# Mutations in an antibody Fv modelled against a Campylobacter thiamin biosynthesis protein

Target, thiamin biosynthesis protein from Campylobacter (residues unprefixed): MINISVNSNIVSVKENTNLRYWLEQNGYKMDFIAVEIGGEIVKKQDWDSFLLRDGLSIEIVEFVGGG

Starting Fv (heavy chain H: and light chain L:, each numbered sequentially): VH: QVQLQESGPGLVKPSETLSLTCTVSGGSSISSRHIWGWIRQPPGKGLEWIGSIFLYVLTFYNPSLKSRVTISVDTSKNQFSLKMNSMTAADTAVYYCARLRFRLDKTTKRARLRYFDYWGQGTLVTVSS VL: QSALTQPPSVSGAPGQRVAISCTGSSAKVRLGDNLHWYQQLPRTAPKLLIYGSNNRPSGVPDRFSGSQSGTSASLVITGLQPEDEADYFCQSIISETPVLVFGTGTKVTVL

Predicted structure:
């Protein structure tokens, strides 16, 4: 298990988890989010190959429908 | 004062691709956390939202136009662009670029779309042989 | 079949009250805090007039207001003035999506 920060909250994840898989398992709507790691946007085309590492800081903005 | 200005051809032939650019000035960076949109208005008719882009990568499109629309950003020129394929006479309209506001919950990082607060002056695009 | 329907035109004499309805075609078209109004003066770009049902941006006169009753919203202009002659559009969002929709538009004529 490794620890990452997601929107300033510490989350434990399994080693070698890729970003796309983690986003899906955590219920994010893939077409409605933008993901920033280390101050840089990670483009959707790169999510499948991005492996989560211990100590990463991830910012996710999720657009929700009208409410 | 954020200012937006549309540029591009005023005349497009049927079946060709429309390419428009919106230049953002007045102190706002296109790369900041803003959403930029395109809206059109056929002469004498109403407004139709075409699509919007957030952070150069996240696009939202009107489902009726999605198959033929692409919106992109050029951060080096502080511009965003609209490409619309397969133009027909029905696509003759004034095209506006605009800034779309949203409300962000800083705790959850969830955002809701709101309204367009700054608009360009509009550019007429005529589709004709 | 528009998702937000408005009357094509309304008219009134100077000083009168006019109301412009904006009606969603289904429950998926949000009203309330998601409903906004734009004024489009002749040959100009639209300008935000009312947001979030009944909030006025700075510089919008208090004779403009929004209201909601049941499944419909209205833009109300009291003390109608000649400069209010324009097209007016409502705008909202389709529930659970980032899809924006504009109303069909209403021309206000000052008699």
């Amino acid at each position: 298990m490794i620890n990452i920060s997601v929107n300033s909250n510490i989350v434990s994840v399994k080693e070698n988890t890729n970003l796309r898989y983690w986003l899906e398992q955590n219920g994010y709507k893939m077409d409605f989010i933008a993901v920033e790691i280390g101050g840089e946007i990670v483009k959707k085309q790169d999510w499948d190959s991005f492996l989560l590492r211990d100590g990463l800081s991830i910012e996710i903005v999720e657009f929700v429908g009208g409410g | 004062q954020v200012q937006l200005q549309e540029s591009g051809p005023g005349l497009v032939k049927p079946s060709e691709t429309l390419s428009l650019t919106c230049t953002v000035s007045g102190g706002s960076s296109i790369s900041s956390r803003h959403i930029w949109g395109w809206i059109r208005q056929p002469p004498g008719k109403g407004l139709e939202w075409i699509g919007s882009i957030f952070l150069y990568v996240l696009t939202f499109y009107n489902p009726s136009l999605k198959s033929r629309v692409t919106i992109s950003v050029d951060t080096s020129k502080n511009q965003f662009s609209l490409k619309m394929n397969s133009m027909t006479a029905a696509d003759t309209a004034v095209y506006y670029c605009a800034r779309l506001r949203f409300r962000l919950d800083k705790t959850t990082k969830r955002a809701r779309l709101r309204y367009f607060d700054y608009w360009g002056q509009g550019t007429l695009v005529t589709v004709s042989s | 079949q528009s998702a937000l329907t408005q009357p094509p035109s309304v008219s009134g004499a100077p000083g009168q009250r006019v109301a412009i309805s904006c009606t969603g075609s289904s429950a998926k078209v949000r009203l309330g805090d998601n409903l906004h109004w734009y004024q489009q003066l002749p040959r100009t770009a639209p300008k935000l007039l009312i947001y979030g049902s009944n909030n006025r941006p700075s510089g919008v006169p208090d004779r403009f207001s929004g209201s909601q009753s049941g499944t419909s919203a209205s833009l109300v202009i009291t003390g109608l003035q000649p400069e209010d002659e324009a097209d007016y559009f409502c705008q909202s969002i389709i529930s659970e999506t980032p899809v924006l929709v504009f109303g069909t538009g209403t021309k206000v004529t000052v008699l």

Nothing here is measured; all structures and effects on binding are computed predictions.

## 1. H:A111→S

H:A111, in CDR-H3, pairs its backbone with E62 and V64 and packs against F63. The predicted effect of serine is a looser hold on the target. No reliable bound structure emerges, so the new contacts are unknown. A hydroxyl may be poorly suited to the nonpolar surroundings of F63.

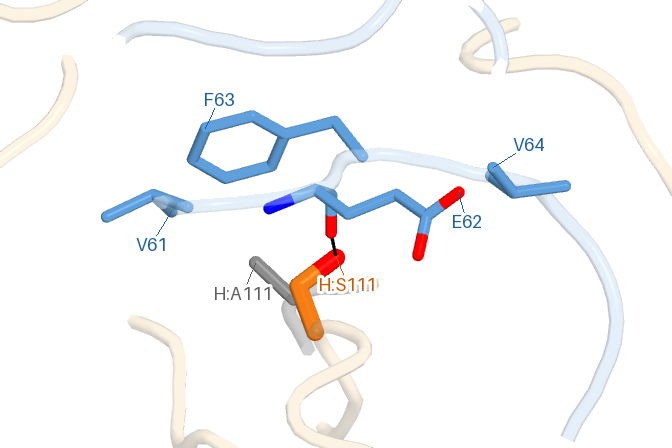
H:A111→S beside target V61, E62, F63 and V64, with the old side chain gray, the new one orange and the target blue. Each close-up shows one of several predicted models, with close polar atoms joined by dashes; only those that persist from model to model count as bonds in the text.

## 2. H:R33→F and H:V57→D

H:R33, in CDR-H1, forms a salt bridge with E36, and H:V57, in CDR-H2, rests on I41 and K43. The variant with phenylalanine and aspartate is predicted to bind worse. H:F33 only grazes I41, while H:D57 lies against K44 and hydrogen-bonds to its backbone. H:L113 also loses F63. The missing salt bridge and the altered packing are both plausible causes.

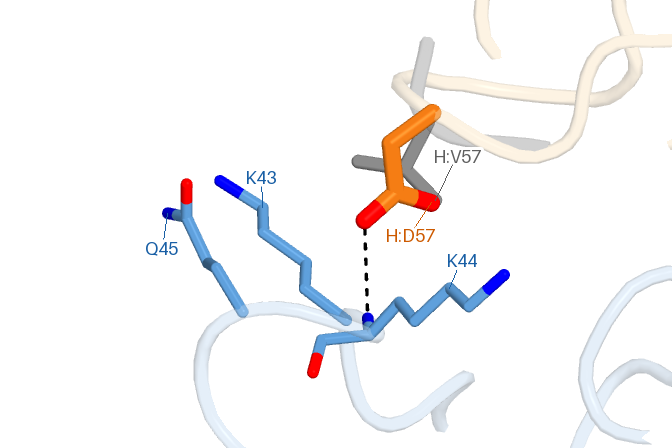
H:V57→D near target K43, K44 and Q45, with the old binder laid onto the new pose.

## 3. H:R33→H

This design changes only H:R33, the partner of E36. Computed scoring places the histidine variant below the running best. H:H33 makes no lasting contact, and new light-chain contacts with G65 do not compensate. Histidine is shorter than arginine and mostly neutral, so the result suggests that E36 needs a positive charge within reach.

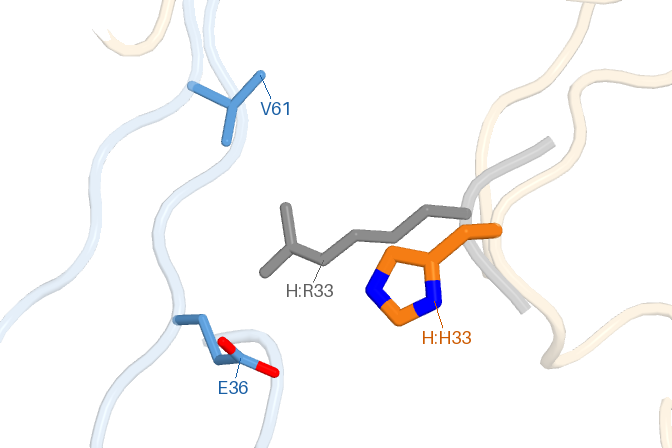
H:R33→H with target E36 and V61.

## 4. H:A111→S, L:R30→G and L:P98→V

H:A111 lies along E62 to V64. L:R30, in CDR-L1, touches G66 and hydrogen-bonds to its backbone, and L:P98, in CDR-L3, packs against F32. With the running best as the baseline, the three mutations lower predicted affinity. The bound arrangement is too uncertain to interpret. H:A111→S is unfavorable alone and may suffice to explain this.

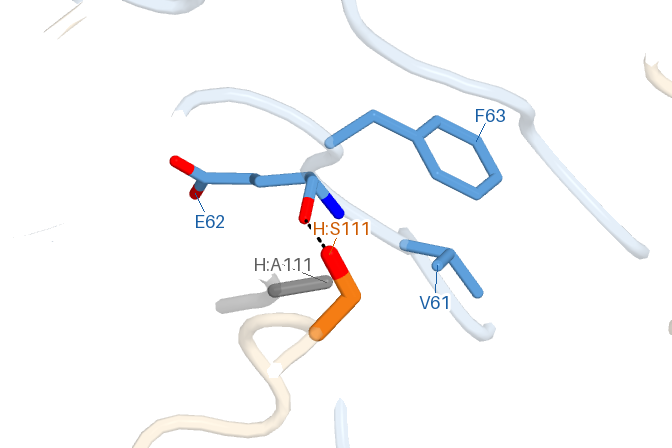
H:A111→S next to target V61, E62 and F63.

## 5. H:T108→N, H:K109→N and L:R30→G

In CDR-H3, H:T108 brushes N7, while H:K109 packs against N7, forms a salt bridge with E59 and pairs its backbone with E62. L:R30 holds G66. It would seem that these mutations leave predicted affinity where it was, and they are not kept.

H:N108 and L:G30 make no stable contacts. H:N109 retains the E62 pairing and hydrogen-bonds to N7, E59 and the I60 backbone, and H:L113 gains a backbone bond with V64. These gains may offset the losses.

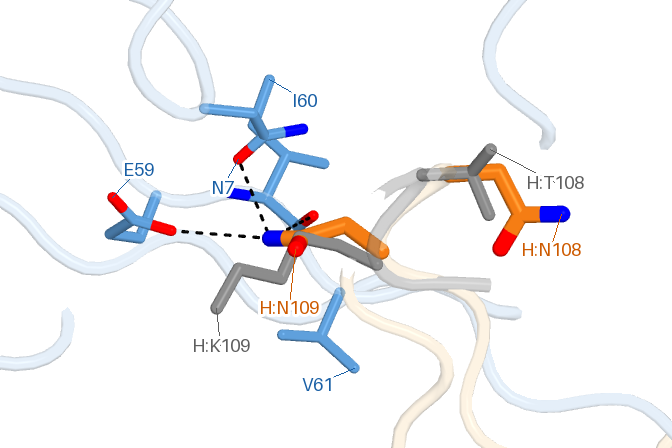
H:K109→N and H:T108→N with target N7, E59, I60 and V61.

## 6. L:E96→L

L:E96, in CDR-L3, makes only glancing contact with F32, G65 and G66. With leucine, the modelled hold on the target is neither tighter nor looser, and the starting design remains the running best. L:L96 skims the same residues. The position is probably too peripheral for either charge or hydrophobicity to matter much.

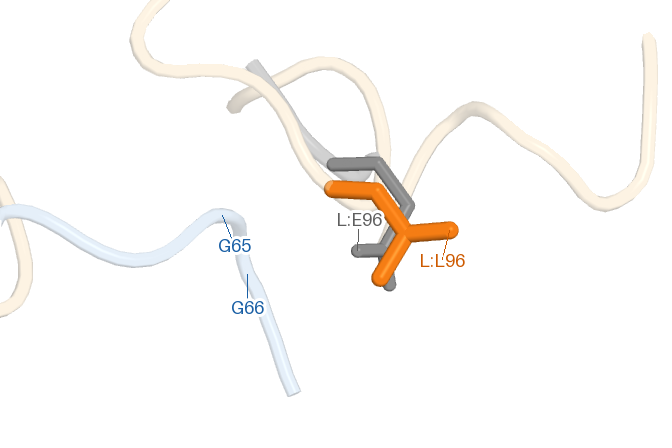
L:E96→L near target G65 and G66.

## 7. H:L58→R and H:F102→H

H:L58, in CDR-H2, packs against F32, I33 and F63, and H:F102, in CDR-H3, also meets F63. The variant carrying arginine and histidine is predicted to bind much worse. It yields no dependable complex. Both mutations bring polar groups to a hydrophobic patch, where burying them would be costly, but their shares cannot be separated.

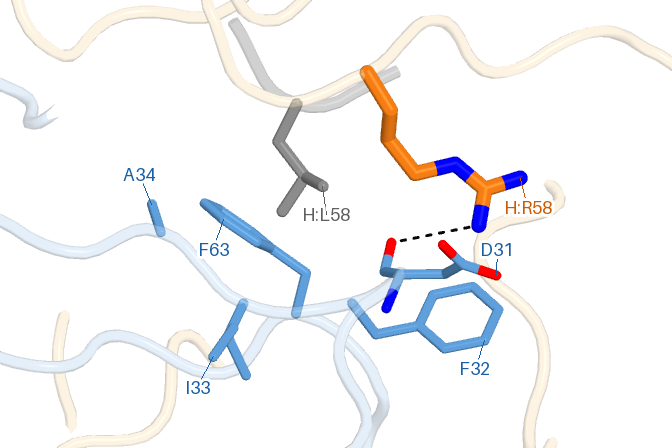
H:L58→R with target D31, F32, I33, A34 and F63.

## 8. H:K109→G

The side chain of H:K109 reaches N7 and E59, and its backbone pairs with E62. Computed scoring places the glycine variant above the running best, which it replaces.

H:G109 keeps only the backbone pairing. H:T107 gains a backbone hydrogen bond to N9 and L:I93 settles against G65, while the H:V57 contact with K43 and the L:R30 hydrogen bond to G66 lapse. The E59 salt bridge is evidently dispensable, as design 5 hints. Glycine may let the loop fit the target strand with less strain.

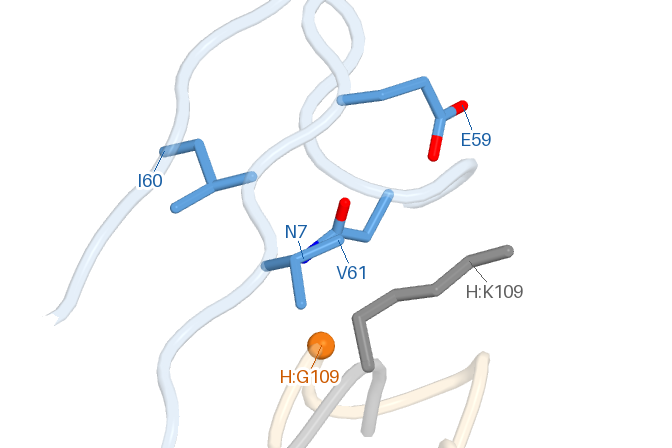
H:K109→G with target N7, E59, I60 and V61.

## 9. H:R33→G, H:R112→V and L:E96→D

H:R33 pairs with E36, and H:R112, in CDR-H3, now rests on G66. L:E96 lightly touches K29, F32, G65 and G66. Relative to the running best, the three mutations lower predicted affinity.

H:G33 contacts nothing consistently, H:V112 and L:D96 only skim the target, and H:F54 loses V61. Removal of the E36 salt bridge is a likely contributor, in line with designs 2 and 3.

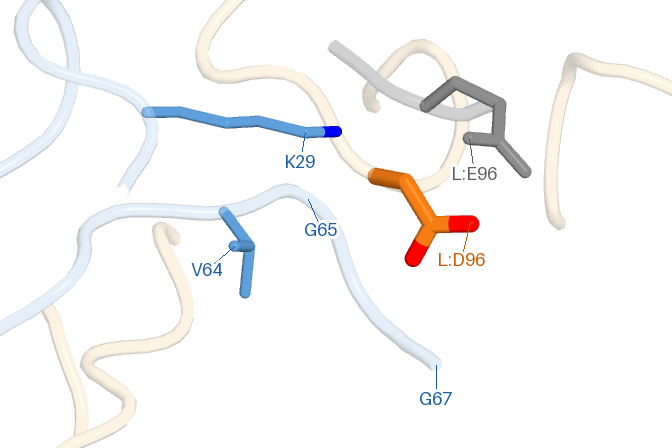
L:E96→D with target K29, V64, G65 and G67.

## 10. H:A111→N, H:R112→S and L:T97→W

H:A111 sits against F63 and pairs with E62 and V64, H:R112 lies on G66, and L:T97, in CDR-L3, brushes V64 and G65. These mutations appear to leave predicted affinity far lower. The model settles on no trustworthy placement. Asparagine at H:111 is larger and more polar than the already unfavorable serine, although the other mutations may also contribute.

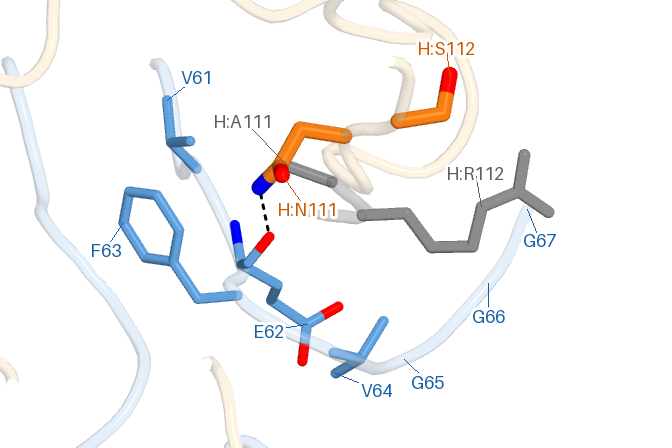
H:A111→N and H:R112→S along target residues V61 to G67.

## 11. H:S32→R, L:E96→S and L:T97→I

H:S32, in CDR-H1, has no regular target contact. L:E96 and L:T97 lie loosely by the target's C-terminal tail. The predicted effect of the three mutations is a tighter hold, and this design becomes the running best.

H:R32 forms a salt bridge with E36 and a hydrogen bond to the G39 backbone. L:I97 packs against F32, while L:S96 stays peripheral. L:I94 and L:S95 now pair their backbones with G66, though H:T107 loses its bond to N9. Charge pairing, hydrophobic packing and a better-held tail could each help, and no mutation is isolated.

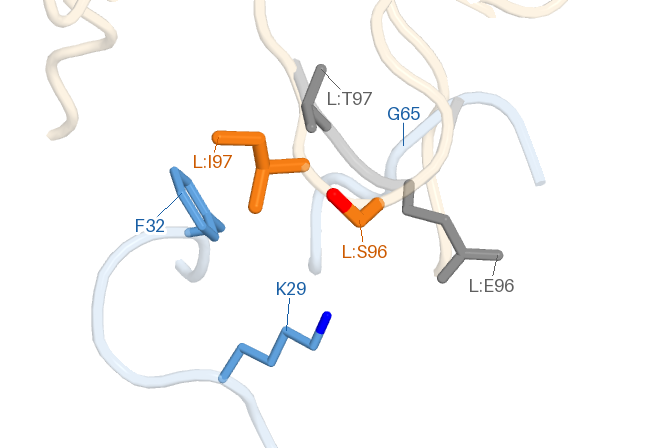
L:E96→S and L:T97→I with target K29, F32 and G65.

## 12. H:F60→L and L:S95→K

H:F60, in CDR-H2, packs against F32 and F63, and L:S95, in CDR-L3, makes backbone hydrogen bonds with G66 and G67. The variant with leucine and lysine is predicted to bind better and is carried forward.

Both new residues retain those contacts. L:K95 adds packing against G67 and H:L58 reaches A34, while H:R112 loses V64. Leucine may fit more easily between the aromatic rings, and lysine may cover the end of the tail better. Either could account for the gain.

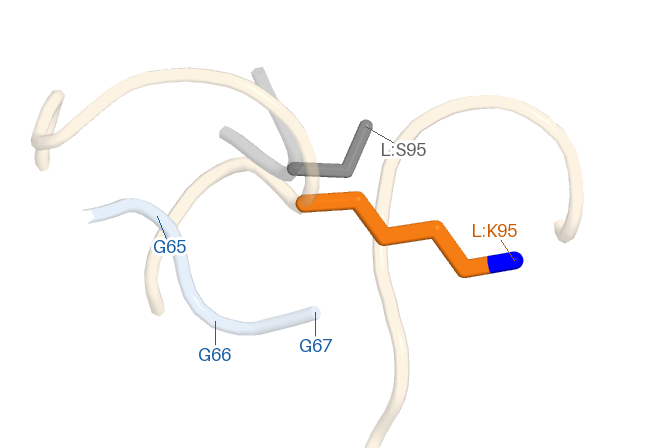
L:S95→K beside target G65, G66 and G67.

## 13. L:P57→A and L:I93→E

L:P57, in CDR-L2, makes no persistent contact, and L:I93, in CDR-L3, packs against G65. Computed scoring places this pair of mutations level with the running best, which is retained.

L:A57 also stays clear of the target. L:E93 lies against G66 and hydrogen-bonds to its backbone, while L:N34 loses its own bond there. One partner for G66 seems simply to replace another.

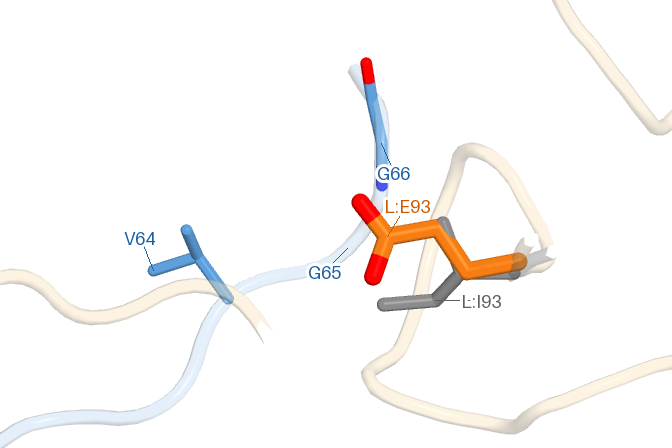
L:I93→E with target V64, G65 and G66.

## 14. H:L113→N

H:L113, in CDR-H3, is one of the hydrophobic residues around F63. With the running best as the baseline, asparagine sharply lowers predicted affinity.

H:N113 has no sustained target contact. H:A111 loses its pairing with V64, H:L58 loses A34 and L:N34 loses G66, and a new bond from H:R114 to the V64 backbone does not make up for them. The leucine probably both covers F63 and supports the neighboring backbone pairing.

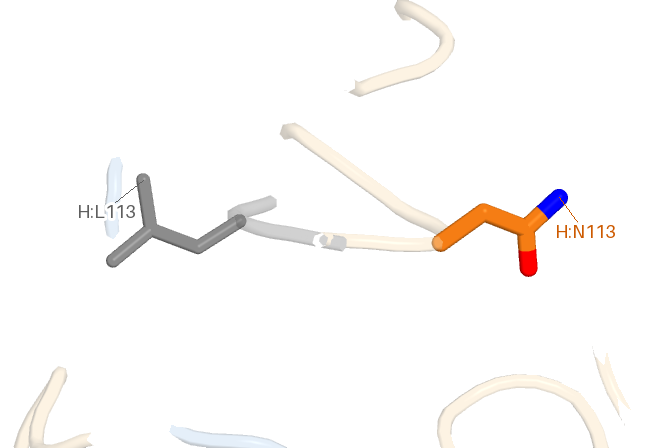
H:L113→N with the old binder laid onto the new pose and no target residue close enough to be drawn.

## 15. H:L58→P, H:T107→G and H:G109→S

H:L58 now packs against F32, I33, A34 and F63. H:T107 grazes N7 and N9, and H:G109 pairs with the E62 backbone. It would seem that these mutations leave predicted affinity much lower.

H:P58 merely brushes D31, and H:L104 loses V61. H:G107 makes a backbone hydrogen bond to N9, and H:S109 adds a further bond and packing with E62. The lost leucine packing is the likeliest cause, consistent with design 7, though neither design isolates it.

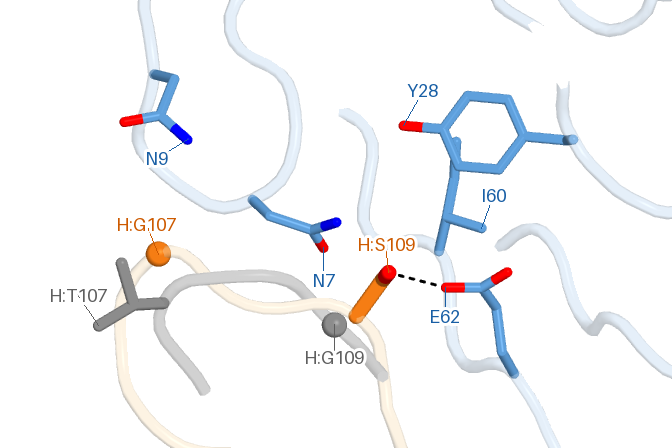
H:G109→S and H:T107→G with target N7, N9, Y28, I60 and E62.

## 16. H:F54→Y, H:L55→P and H:F102→I

In CDR-H2, H:F54 packs against A34, V61 and F63, and H:L55 lightly touches A34 and I41. H:F102 rests on F63. The predicted effect of the three mutations is a much looser hold. No credible bound structure is obtained, so explanations are tentative. Tyrosine may bury a hydroxyl, proline may distort the loop, and isoleucine may cover F63 less well.

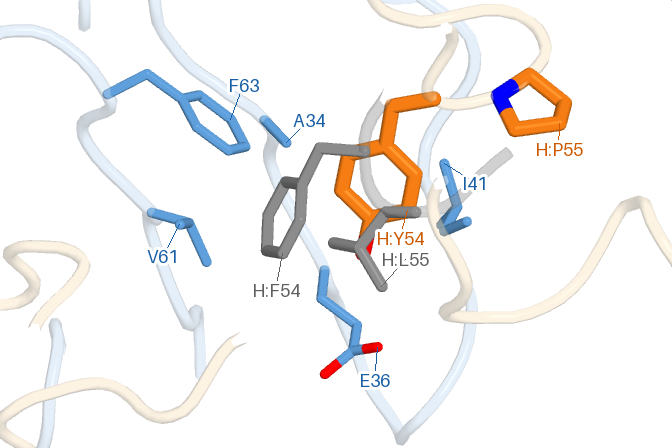
H:F54→Y and H:L55→P with target A34, E36, I41, V61 and F63.

## 17. H:I35→F, H:F54→V and L:I93→S

H:I35, in CDR-H1, touches F63, H:F54 spans A34, V61 and F63, and L:I93 lies on G65. This variant is predicted to bind worse.

H:F35 and H:V54 both meet F63, but the valine reaches neither A34 nor V61, and L:S93 only grazes G66. H:L55 gains V61 and F63, while H:F102 loses F63 and H:L104 loses V61. The cluster remains hydrophobic, which suggests that its shape matters as well.

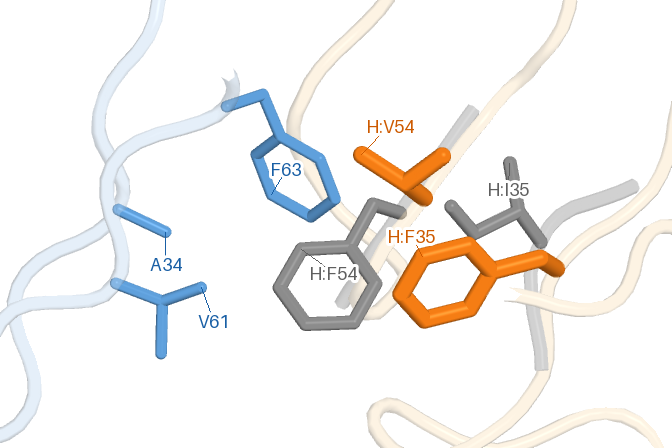
H:F54→V and H:I35→F with target A34, V61 and F63.

## 18. H:A111→L

H:A111 holds its methyl group against F63 while its backbone pairs with E62 and V64. Computed scoring places the leucine variant far below the running best.

H:L111 packs against V61 and F63 and keeps the E62 pairing, but loses that with V64. H:F102 and H:L113 lose F63, and H:L58 loses F32, despite some new contacts elsewhere. The larger side chain probably wedges the surfaces apart. Together with the serine and asparagine variants, this points to a site suited to a small, nonpolar residue.

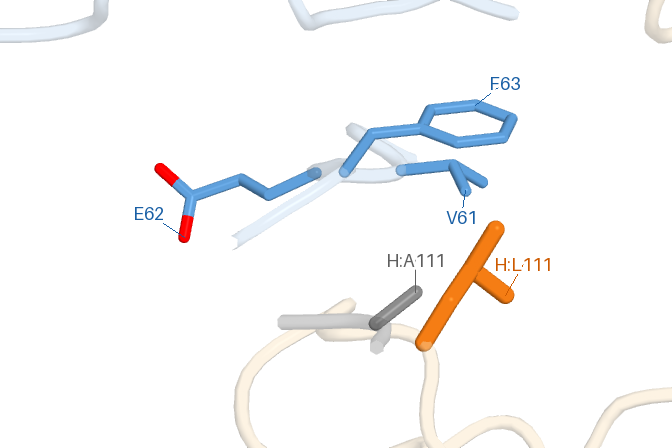
H:A111→L against target V61, E62 and F63.

## What the target wants from a binder

The best design overall is design 12, which combines H:S32→R, H:F60→L, H:K109→G, L:S95→K, L:E96→S and L:T97→I. Its complex is modelled with confidence, and it is predicted to bind far better than the start.

Final sequence: VH: QVQLQESGPGLVKPSETLSLTCTVSGGSSISRRHIWGWIRQPPGKGLEWIGSIFLYVLTLYNPSLKSRVTISVDTSKNQFSLKMNSMTAADTAVYYCARLRFRLDKTTGRARLRYFDYWGQGTLVTVSS VL: QSALTQPPSVSGAPGQRVAISCTGSSAKVRLGDNLHWYQQLPRTAPKLLIYGSNNRPSGVPDRFSGSQSGTSASLVITGLQPEDEADYFCQSIIKSIPVLVFGTGTKVTVL

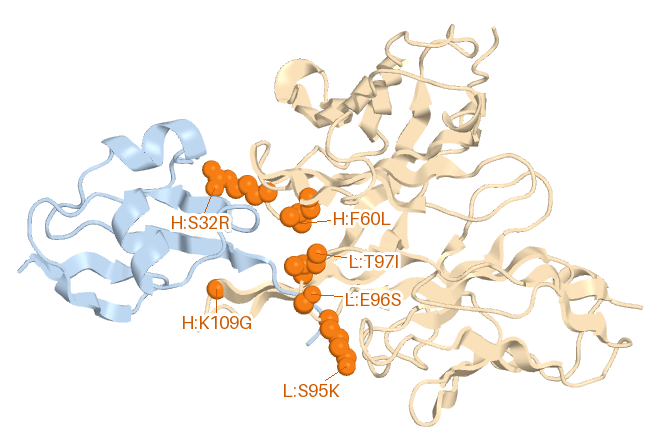
The whole final complex, with the target pale blue, the binder pale orange and side chains that differ from the start as orange spheres.

The predictions favor a closely fitted hydrophobic enclosure for F63 and its neighbors F32, A34 and V61. H:I35, H:F54, H:L58, H:L60, H:F102 and H:L113 surround F63, with L:I97 and L:P98 against F32. The evidence is most direct for leucine at H:113, since the other positions change only in combination.

They also favor backbone pairing between CDR-H3 and the target at E62 and V64, with glycine at H:109 and alanine at H:111. At the edges, they favor an arginine that reaches E36 from CDR-H1, a role filled by H:R33 at the start and H:R32 in the final design. The glycine tail is held largely through its backbone, by L:R30, L:N34, L:I94 and L:K95, and L:96 tolerates varied side chains.

The changes to avoid, according to the predictions, are polar residues or reshaped packing around F63, added bulk or polarity at H:111, and leaving E36 without a positive partner.